Mutating a minibinder against a four helix bundle protein from Nostocales

Target sequence: MNYAPINERTFEFAVRITKLCSYLDKQPGTPRLLAAQLFRSGTSIGANIEESRSAESDKDFVSKQSIALKEARETKYWLKLLVKSEIVPSEKIADMVDECEQLMRIIAKSIVTTKGKMKNN

Starting binder: MEEVKFLDISLKEFIKLLKNGEIEILEKVEFYGDDDDDDDDDDLVHIKFRKKGEVYEYISIAEELTEEDYALLEEN

Modelled complex:
Amino acid sequence: MNYAPINERTFEFAVRITKLCSYLDKQPGTPRLLAAQLFRSGTSIGANIEESRSAESDKDFVSKQSIALKEARETKYWLKLLVKSEIVPSEKIADMVDECEQLMRIIAKSIVTTKGKMKNN
Amino acid sequence: MEEVKFLDISLKEFIKLLKNGEIEILEKVEFYGDDDDDDDDDDLVHIKFRKKGEVYEYISIAEELTEEDYALLEEN
């Protein structure tokens, strides 16, 4: 289990996404097109987590976290598509899919916890 | 108050525990996404369960649960 803070994990995940997209961008056609989609969604996770660190309210925090969760779902879709379409071998990105899923669970936990506090106040 | 532990496992692993009868569902609460604009935030399912005498929680995106998964949660 990686115990680093979520903002550090999402940043490192964005770095891994960037490197993968750079690799795909060297291949013309479909790999390059998918790289553009993956790059946007994969780096947006951390961007939204970072925005949530300066949230002005619980509602604002949940909003930013919810966006990050949607971006993580989309990122998982693109990663699985790359594998299923045989553009990237499974062993190259299996750890990235696993990390993406872990990030999704952490983000979902933060949302549920914060929503729970909002209802009890 | 009972301590509740967060179980960080994949959904596939969670469903396997449920299918094998290794866990007892204590509570299932749905948290609906904000839908007062065009953004459709994910609905979340918060599951509280007992495993080997300890109480755990698991949170899933509702859309990732199949009809079979929901049936299993209701049975246990």
């Amino acid at each position: 289990m990686n115990y680093a803070p979520i903002n550090e994990r999402t940043f490192e995940f964005a770095v891994r996404i960037t490197k993968l997209c750079s690799y795909l961008d060297k291949q013309p056609g479909t790999p390059r097109l998918l790289a553009a989609q993956l790059f946007r969604s994969g780096t947006s996770i951390g961007a939204n987590i970072e925005e949530s660190r300066s949230a002005e309210s619980d509602k604002d925090f949940v909003s930013k976290q919810s966006i990050a969760l949607k971006e993580a779902r989309e990122t998982k879709y693109w990663l699985k598509l790359l594998v299923k379409s045989e553009i990237v071998p499974s062993e190259k990105i299996a750890d990235m899919v696993d990390e993406c899923e872990q990030l999704m669970r952490i983000i979902a936990k933060s949302i549920v916890t914060t929503k729970g506090k909002m209802k009890n106040n | 108050m009972e301590e509740v532990k967060f179980l960080d496992i994949s959904l596939k692993e969670f469903i396997k525990l449920l299918k094998n009868g290794e866990i007892e569902i204590l509570e299932k609460v749905e948290f609906y996404g904000d839908d007062d604009d065009d953004d459709d935030d994910d609905d979340l399912v918060h599951i509280k369960f007992r495993k080997k005498g300890e109480v755990y929680e698991y949170i899933s995106i509702a859309e990732e649960l199949t009809e079979e998964d929901y049936a299993l949660l209701e049975e246990n």

All structures and binding effects here are computed predictions, which only experiments could confirm.

The starting binder is our first reference for comparison. Its loop residue E63 rests against the target's R73 and forms a salt bridge with it. Is the binder weaker or stronger with E63→L?

Much weaker, by prediction, and the mutant has no reliable bound position. Leucine cannot pair with arginine's positive charge, so the lost salt bridge is the likely cause.

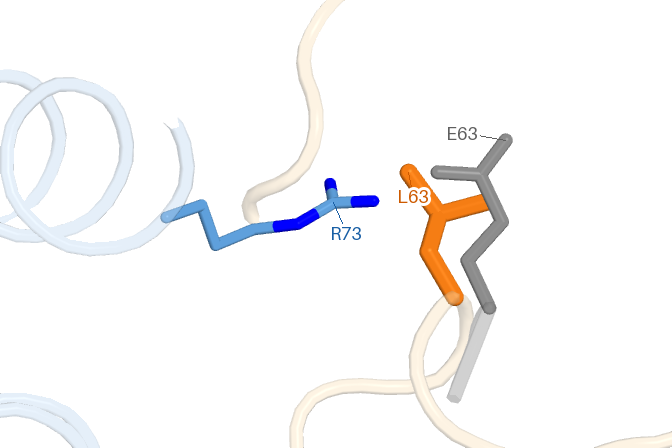
E63→L beside the target's R73, with the mutant laid onto the earlier design's pose; the old side chain is gray, the new one orange and target residues blue. Here and below, any dashes link polar atoms that lie close in one sampled model; the text counts only contacts that most of the models share.

Y58, on the binder's third strand, lies against the target's R105. How would you characterise the effect of Y58→V?

Unfavourable: predicted binding suffers, and no dependable pose emerges. An aromatic ring offers arginine a broad, flat surface, which the small valine probably cannot replace.

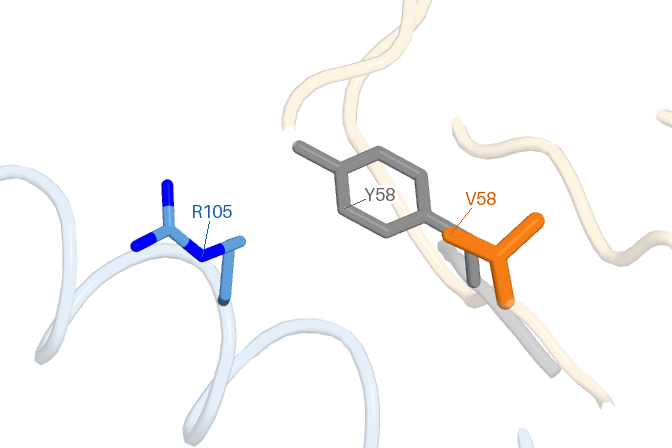
Y58→V with the target's R105.

What is the consequence of Y58→D, which puts a negative charge in place of that same ring beside the target's R105?

Greatly reduced binding is predicted, again without a trustworthy pose. Opposite charge alone is apparently not enough. Aspartate is short, offers little packing surface and suits strands poorly, which may explain why it fares even worse than valine.

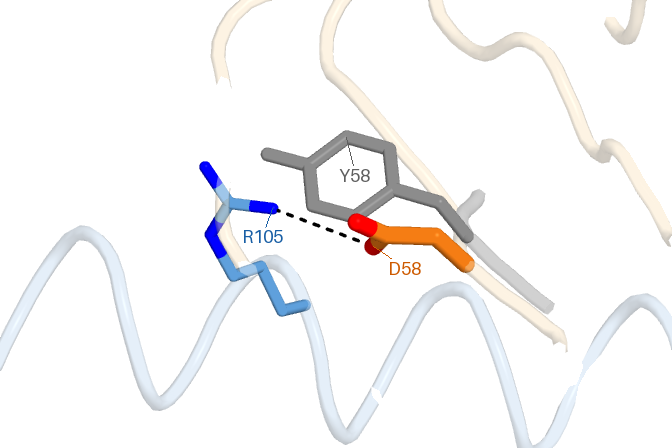
Y58→D with the target's R105.

The binder's I59, also on the third strand, nestles against the target's A108, K109 and V112. Could I59→M weaken the interaction?

Yes, it likely does, and the binder's placement becomes uncertain. Methionine is hydrophobic too, but it is longer and more flexible, so it may fit this patch of helix less snugly than the branched isoleucine.

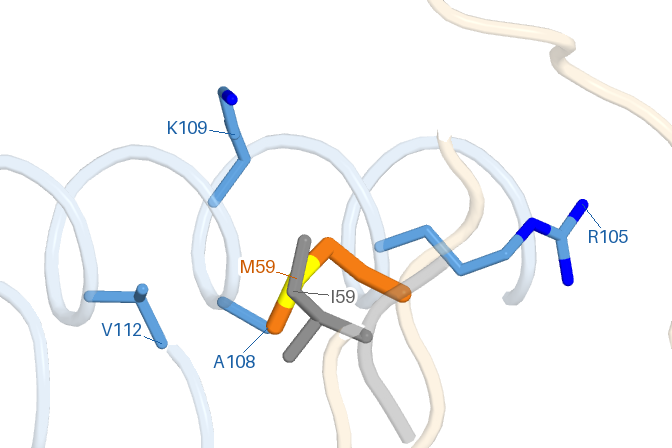
I59→M with the target's R105, A108, K109 and V112.

The binder's loop residue D8 touches the target's M1 and forms a salt bridge with R105. L44, on the binder's second strand, sits against target residues A108, I111 and V112, while E57, on the third, pairs with the target's K109. Do D8→Y, L44→Y and E57→D together strengthen the hold?

No, predicted binding gets weaker, with no convincing pose. Tyrosine could crowd the hydrophobic patch at position 44 and removes the charge at position 8, while the shorter aspartate may not reach K109. The blame cannot be assigned to any one mutation.

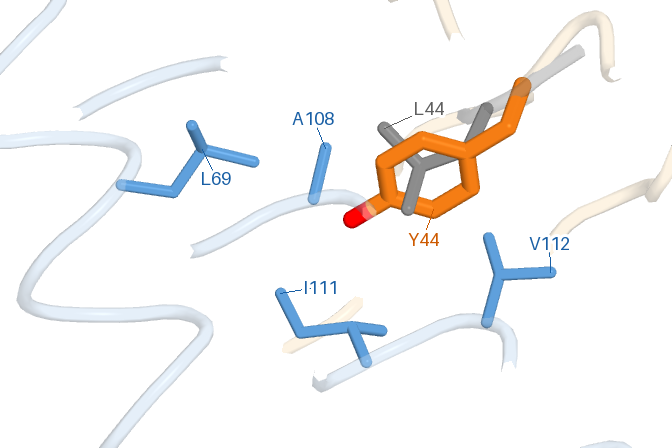
L44→Y with the target's L69, A108, I111 and V112.

The binder's Y32, in a loop, hydrogen-bonds through its backbone to the target's K115. What happens to binding with Y32→P?

It likely goes up, and this mutant becomes the reference. P32 keeps the backbone hydrogen bond, so the contacts do not explain the gain. Proline restricts backbone motion and may hold the loop in a shape suited to binding.

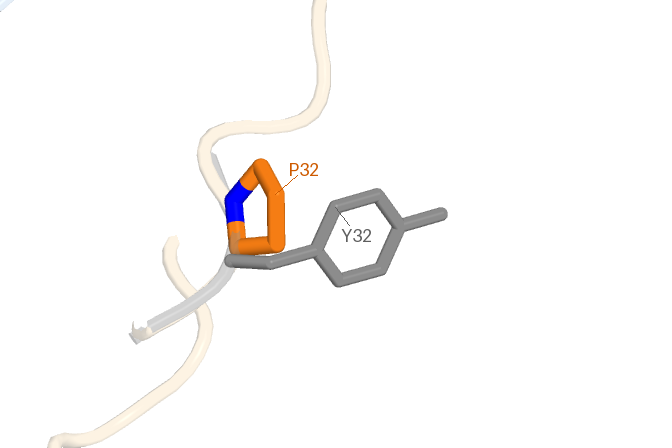
Y32→P, with no target residue close enough to be drawn.

The binder's D34, another loop residue, only grazes the target's K115. Is the binder weaker or stronger with D34→N?

Neither, according to the prediction, so the reference stays. N34 makes no lasting contact with the target. A charge this marginal to the interface probably contributes little.

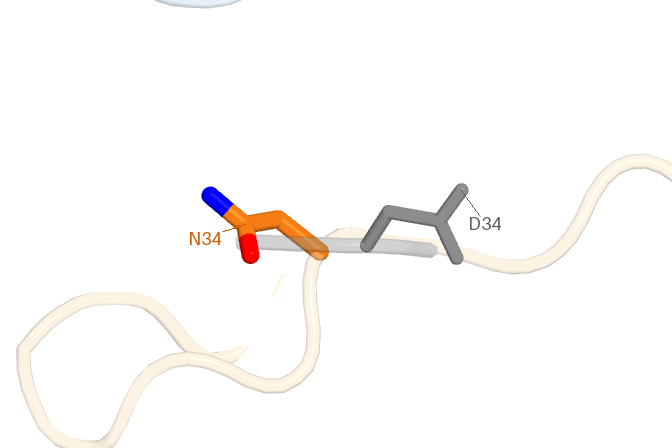
D34→N, with no target residue near enough to be shown.

The binder's loop residue D42 touches the target's L69 and forms a salt bridge with R73. What effect does D42→M have?

A neutral one: predicted binding is about the same, and the mutation is set aside. M42 lies against L69 and K70 of the target, but its bridge to R73 is gone, as is that between the binder's E64 and the target's K76. Added hydrophobic packing may roughly offset the lost charge pairs.

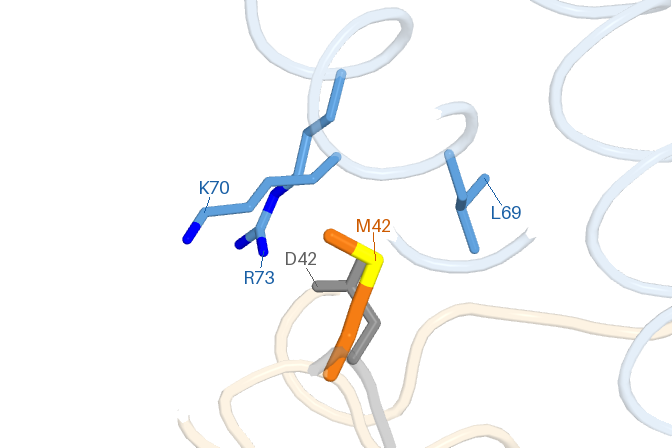
D42→M with the target's L69, K70 and R73.

The binder's D8 still meets the target's M1 and R105, its loop residue D38 has no consistent contact, and I61, on the third strand, leans on the target's L69 and R73. How would you summarise the result of D8→S, D38→R and I61→Y together?

Predicted binding is reduced. S8 loses the salt bridge and merely brushes the target's D98 and Q102, R38 finds no steady partner, and Y61 keeps isoleucine's neighbours.

Nearby contacts shuffle. The binder's D42 leaves the target's R73 for K70, which D41 gives up, while the binder's E64 gains a bridge to R73. The binder's L44 trades the target's A108 for L69. The bulky tyrosine may be displacing its surroundings, but its effect is not isolated.

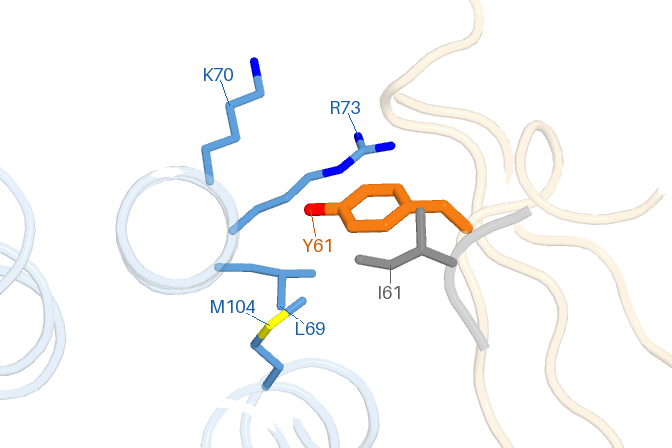
I61→Y with the target's L69, K70, R73 and M104.

Return to the binder's I59, seated against the target's A108, K109 and V112. Could I59→L weaken the interaction?

Yes, it is predicted to. L59 touches the same residues, so the contacts alone give no explanation. Shape may matter: isoleucine branches at the beta carbon, next to the backbone, which favours strands, whereas leucine and methionine do not.

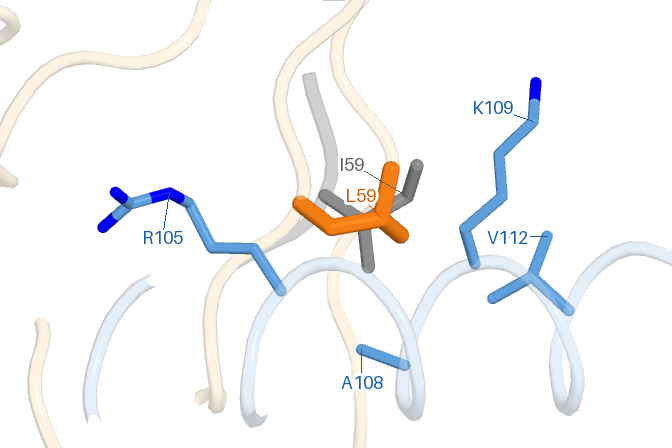
I59→L with the target's R105, A108, K109 and V112.

Does I59→V, a smaller side chain on that same patch, strengthen the binder's hold?

No, predicted binding stays roughly where it was, and the reference keeps isoleucine. V59 retains the contacts with the target's A108, K109 and V112. Valine is also beta-branched, so the substitutions here together suggest that branching matters more than size.

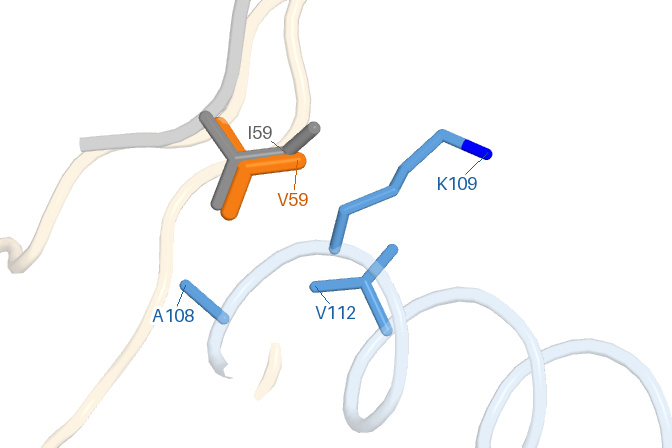
I59→V with the target's A108, K109 and V112.

In the binder, loop residue F6 lies against the target's R105 and K109, I61 meets the target's L69 and R73, and loop residue E64 pairs with the target's K76. What happens with F6→L, I61→Y and E64→S together?

Binding likely goes down. L6 reaches only R105, and S64 has no stable contact. Y61 keeps its neighbours and adds a hydrogen bond to the backbone of the target's K70.

Elsewhere, the binder's D42 loses its bridge to R73 and settles against K70, its L44 again swaps A108 for L69, and its Y58 leaves R105. Both mutants carrying Y61 show similar shifts and fare worse, which casts suspicion on tyrosine without separating it from the accompanying mutations.

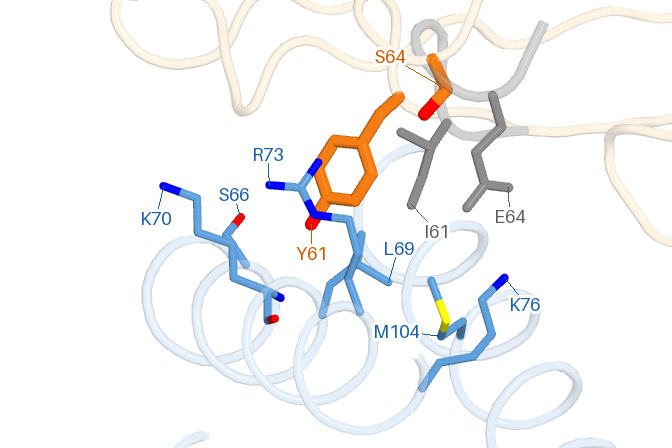
I61→Y and E64→S with the target's S66, L69, K70, R73, K76 and M104.

The binder's D42 still touches the target's L69 and pairs with R73. Is the binder weaker or stronger with D42→L?

Neither, by prediction, and the reference is unchanged. Like methionine, L42 rests on the target's L69 and K70. The binder's I61 loses touch with R73, and its E64 loses the bridge to K76. Position 42 seems able to exchange charge pairing for hydrophobic packing at little net cost.

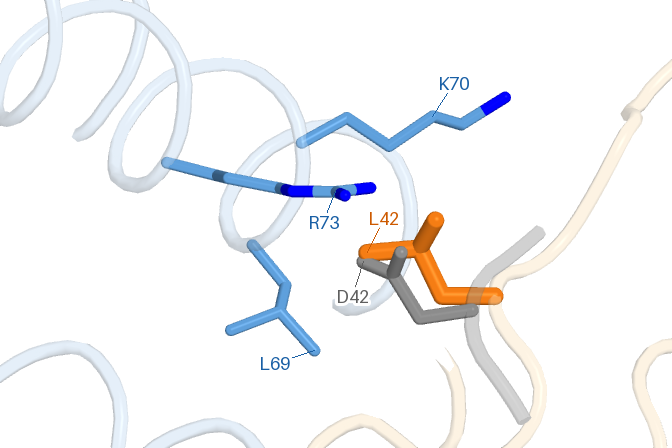
D42→L with the target's L69, K70 and R73.

The binder's loop residue D41 touches the target's S66 and forms a salt bridge with K70. How would you characterise the effect of D41→N?

Neutral: predicted binding is essentially unaltered, and the mutation is not kept. N41 stays against S66 and hydrogen-bonds to K70. An uncharged polar partner appears to be enough for this lysine.

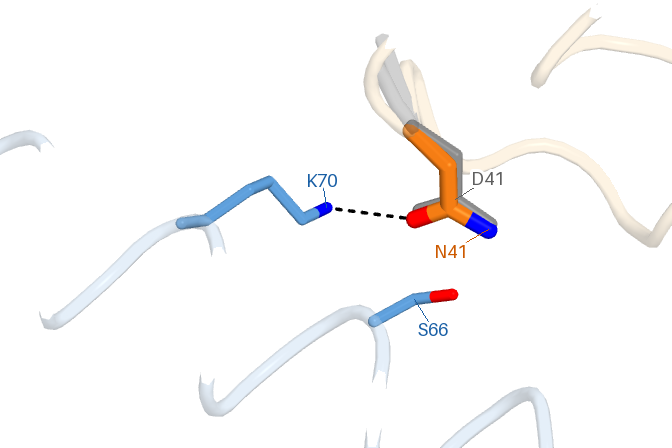
D41→N with the target's S66 and K70.

The binder's D8 touches the target's M1 and pairs with R105. What is the consequence of D8→N alone?

Greatly enhanced binding is predicted, and this mutant becomes the reference. N8 hydrogen-bonds to R105, rests against the target's Q102 and hydrogen-bonds to that residue's backbone. The binder's F6 also gains contact with the target's I106.

Asparagine's amide can donate hydrogen bonds as well as accept them, whereas charged aspartate only accepts. That probably lets it engage the target's backbone while still holding the arginine. The earlier tyrosine and serine lack this amide, although neither was tried alone.

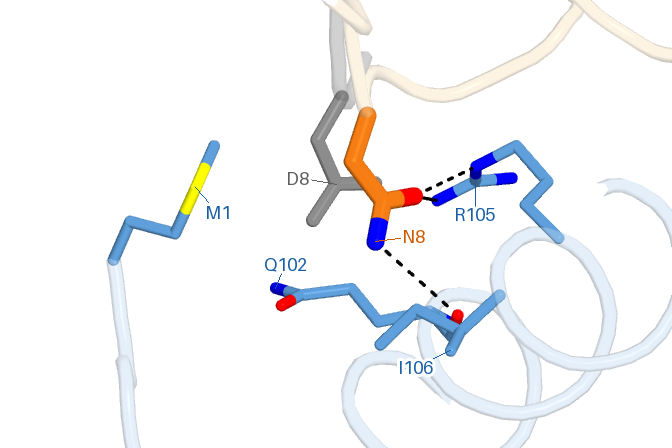
D8→N with the target's M1, Q102, R105 and I106.

L11, in the binder's first helix, just brushes the target's R105. F31, on its first strand, lies against the target's V112 and K115, and its D42 meets the target's L69 and bridges to R73. Could L11→A, F31→I and D42→M together weaken the interaction?

Unlikely; they are predicted to strengthen it, and all three pass into the reference. A11 still only brushes R105, I31 makes just faint contact with V112 and K115, and M42 spreads across L69, K70 and R73. The binder's S60 now meets R105.

There are apparent costs too. The binder's P32 loses its hydrogen bond to K115, its D41 leaves S66 and K70, and its E64 comes near the target's similarly charged E101. The contacts do not clearly explain the gain, and since D42→M alone was neutral in an earlier reference, the credit belongs to the combination.

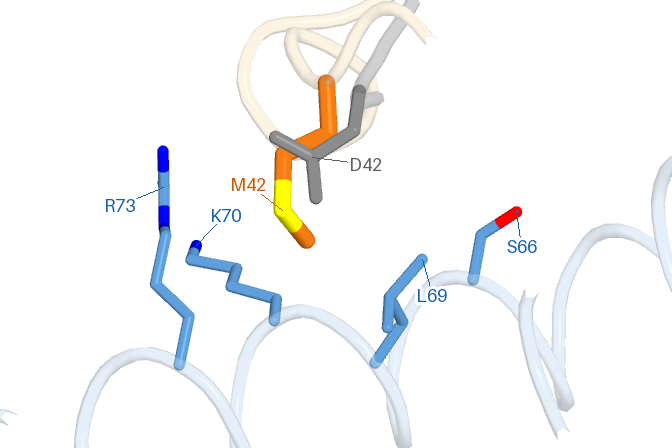
D42→M with the target's S66, L69, K70 and R73.

The binder's S60, on the third strand, now sits against the target's R105. Does S60→H strengthen the hold?

No, predicted binding gets much weaker. H60 makes no steady contact. The binder's L44 comes away from the target's I111 and V112, and its M42 from K70. The binder's I31, P32 and E57 gain contacts with V112, K115 and K109 respectively, apparently without compensating. The ring is probably too large for this spot and shifts the binder off its hydrophobic footing.

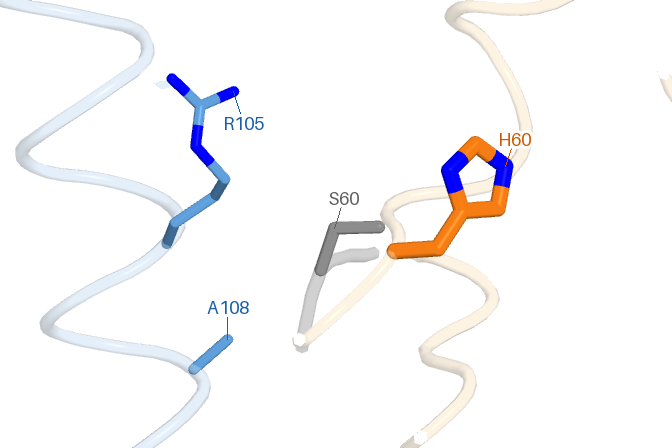
S60→H with the target's R105 and A108.

The best design therefore carries D8→N, L11→A, F31→I, Y32→P and D42→M. It has a confidently modelled interface and is predicted to bind far better than the starting binder.

Final binder: MEEVKFLNISAKEFIKLLKNGEIEILEKVEIPGDDDDDDDDMDLVHIKFRKKGEVYEYISIAEELTEEDYALLEEN

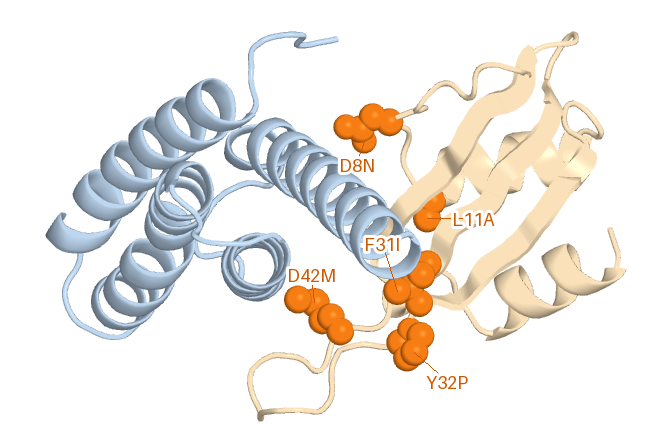
The whole final complex, with the target pale blue, the binder pale orange and side chains that differ from the start as orange spheres.

For this target, the predictions favour a hydrophobic centre bordered by well-placed polar groups. The binder's L44, H46 and I59 cover the target's helical surface around A108, I111 and V112, and position 59 prefers beta-branched isoleucine or valine. The binder's I61 meets the target's L69 and M104.

The target's R105 is a hub, served by the binder's F6, the backbone of I9, an aromatic ring at 58, a small serine at 60 and an asparagine at 8 that also reaches the target's Q102 backbone. Glutamate at binder position 63 appears important for the target's R73, while the binder's E57 and E64 pair with K109 and K76. Proline is favoured at binder position 32, positions 34 and 41 can give up their charge, and 42 accepts acidic or hydrophobic side chains.

In the binder, the predictions argue against leucine at 63, valine or aspartate at 58, methionine or leucine at 59 and histidine at 60. They also suggest caution with tyrosine at 44 or 61, though each was tried only alongside other mutations.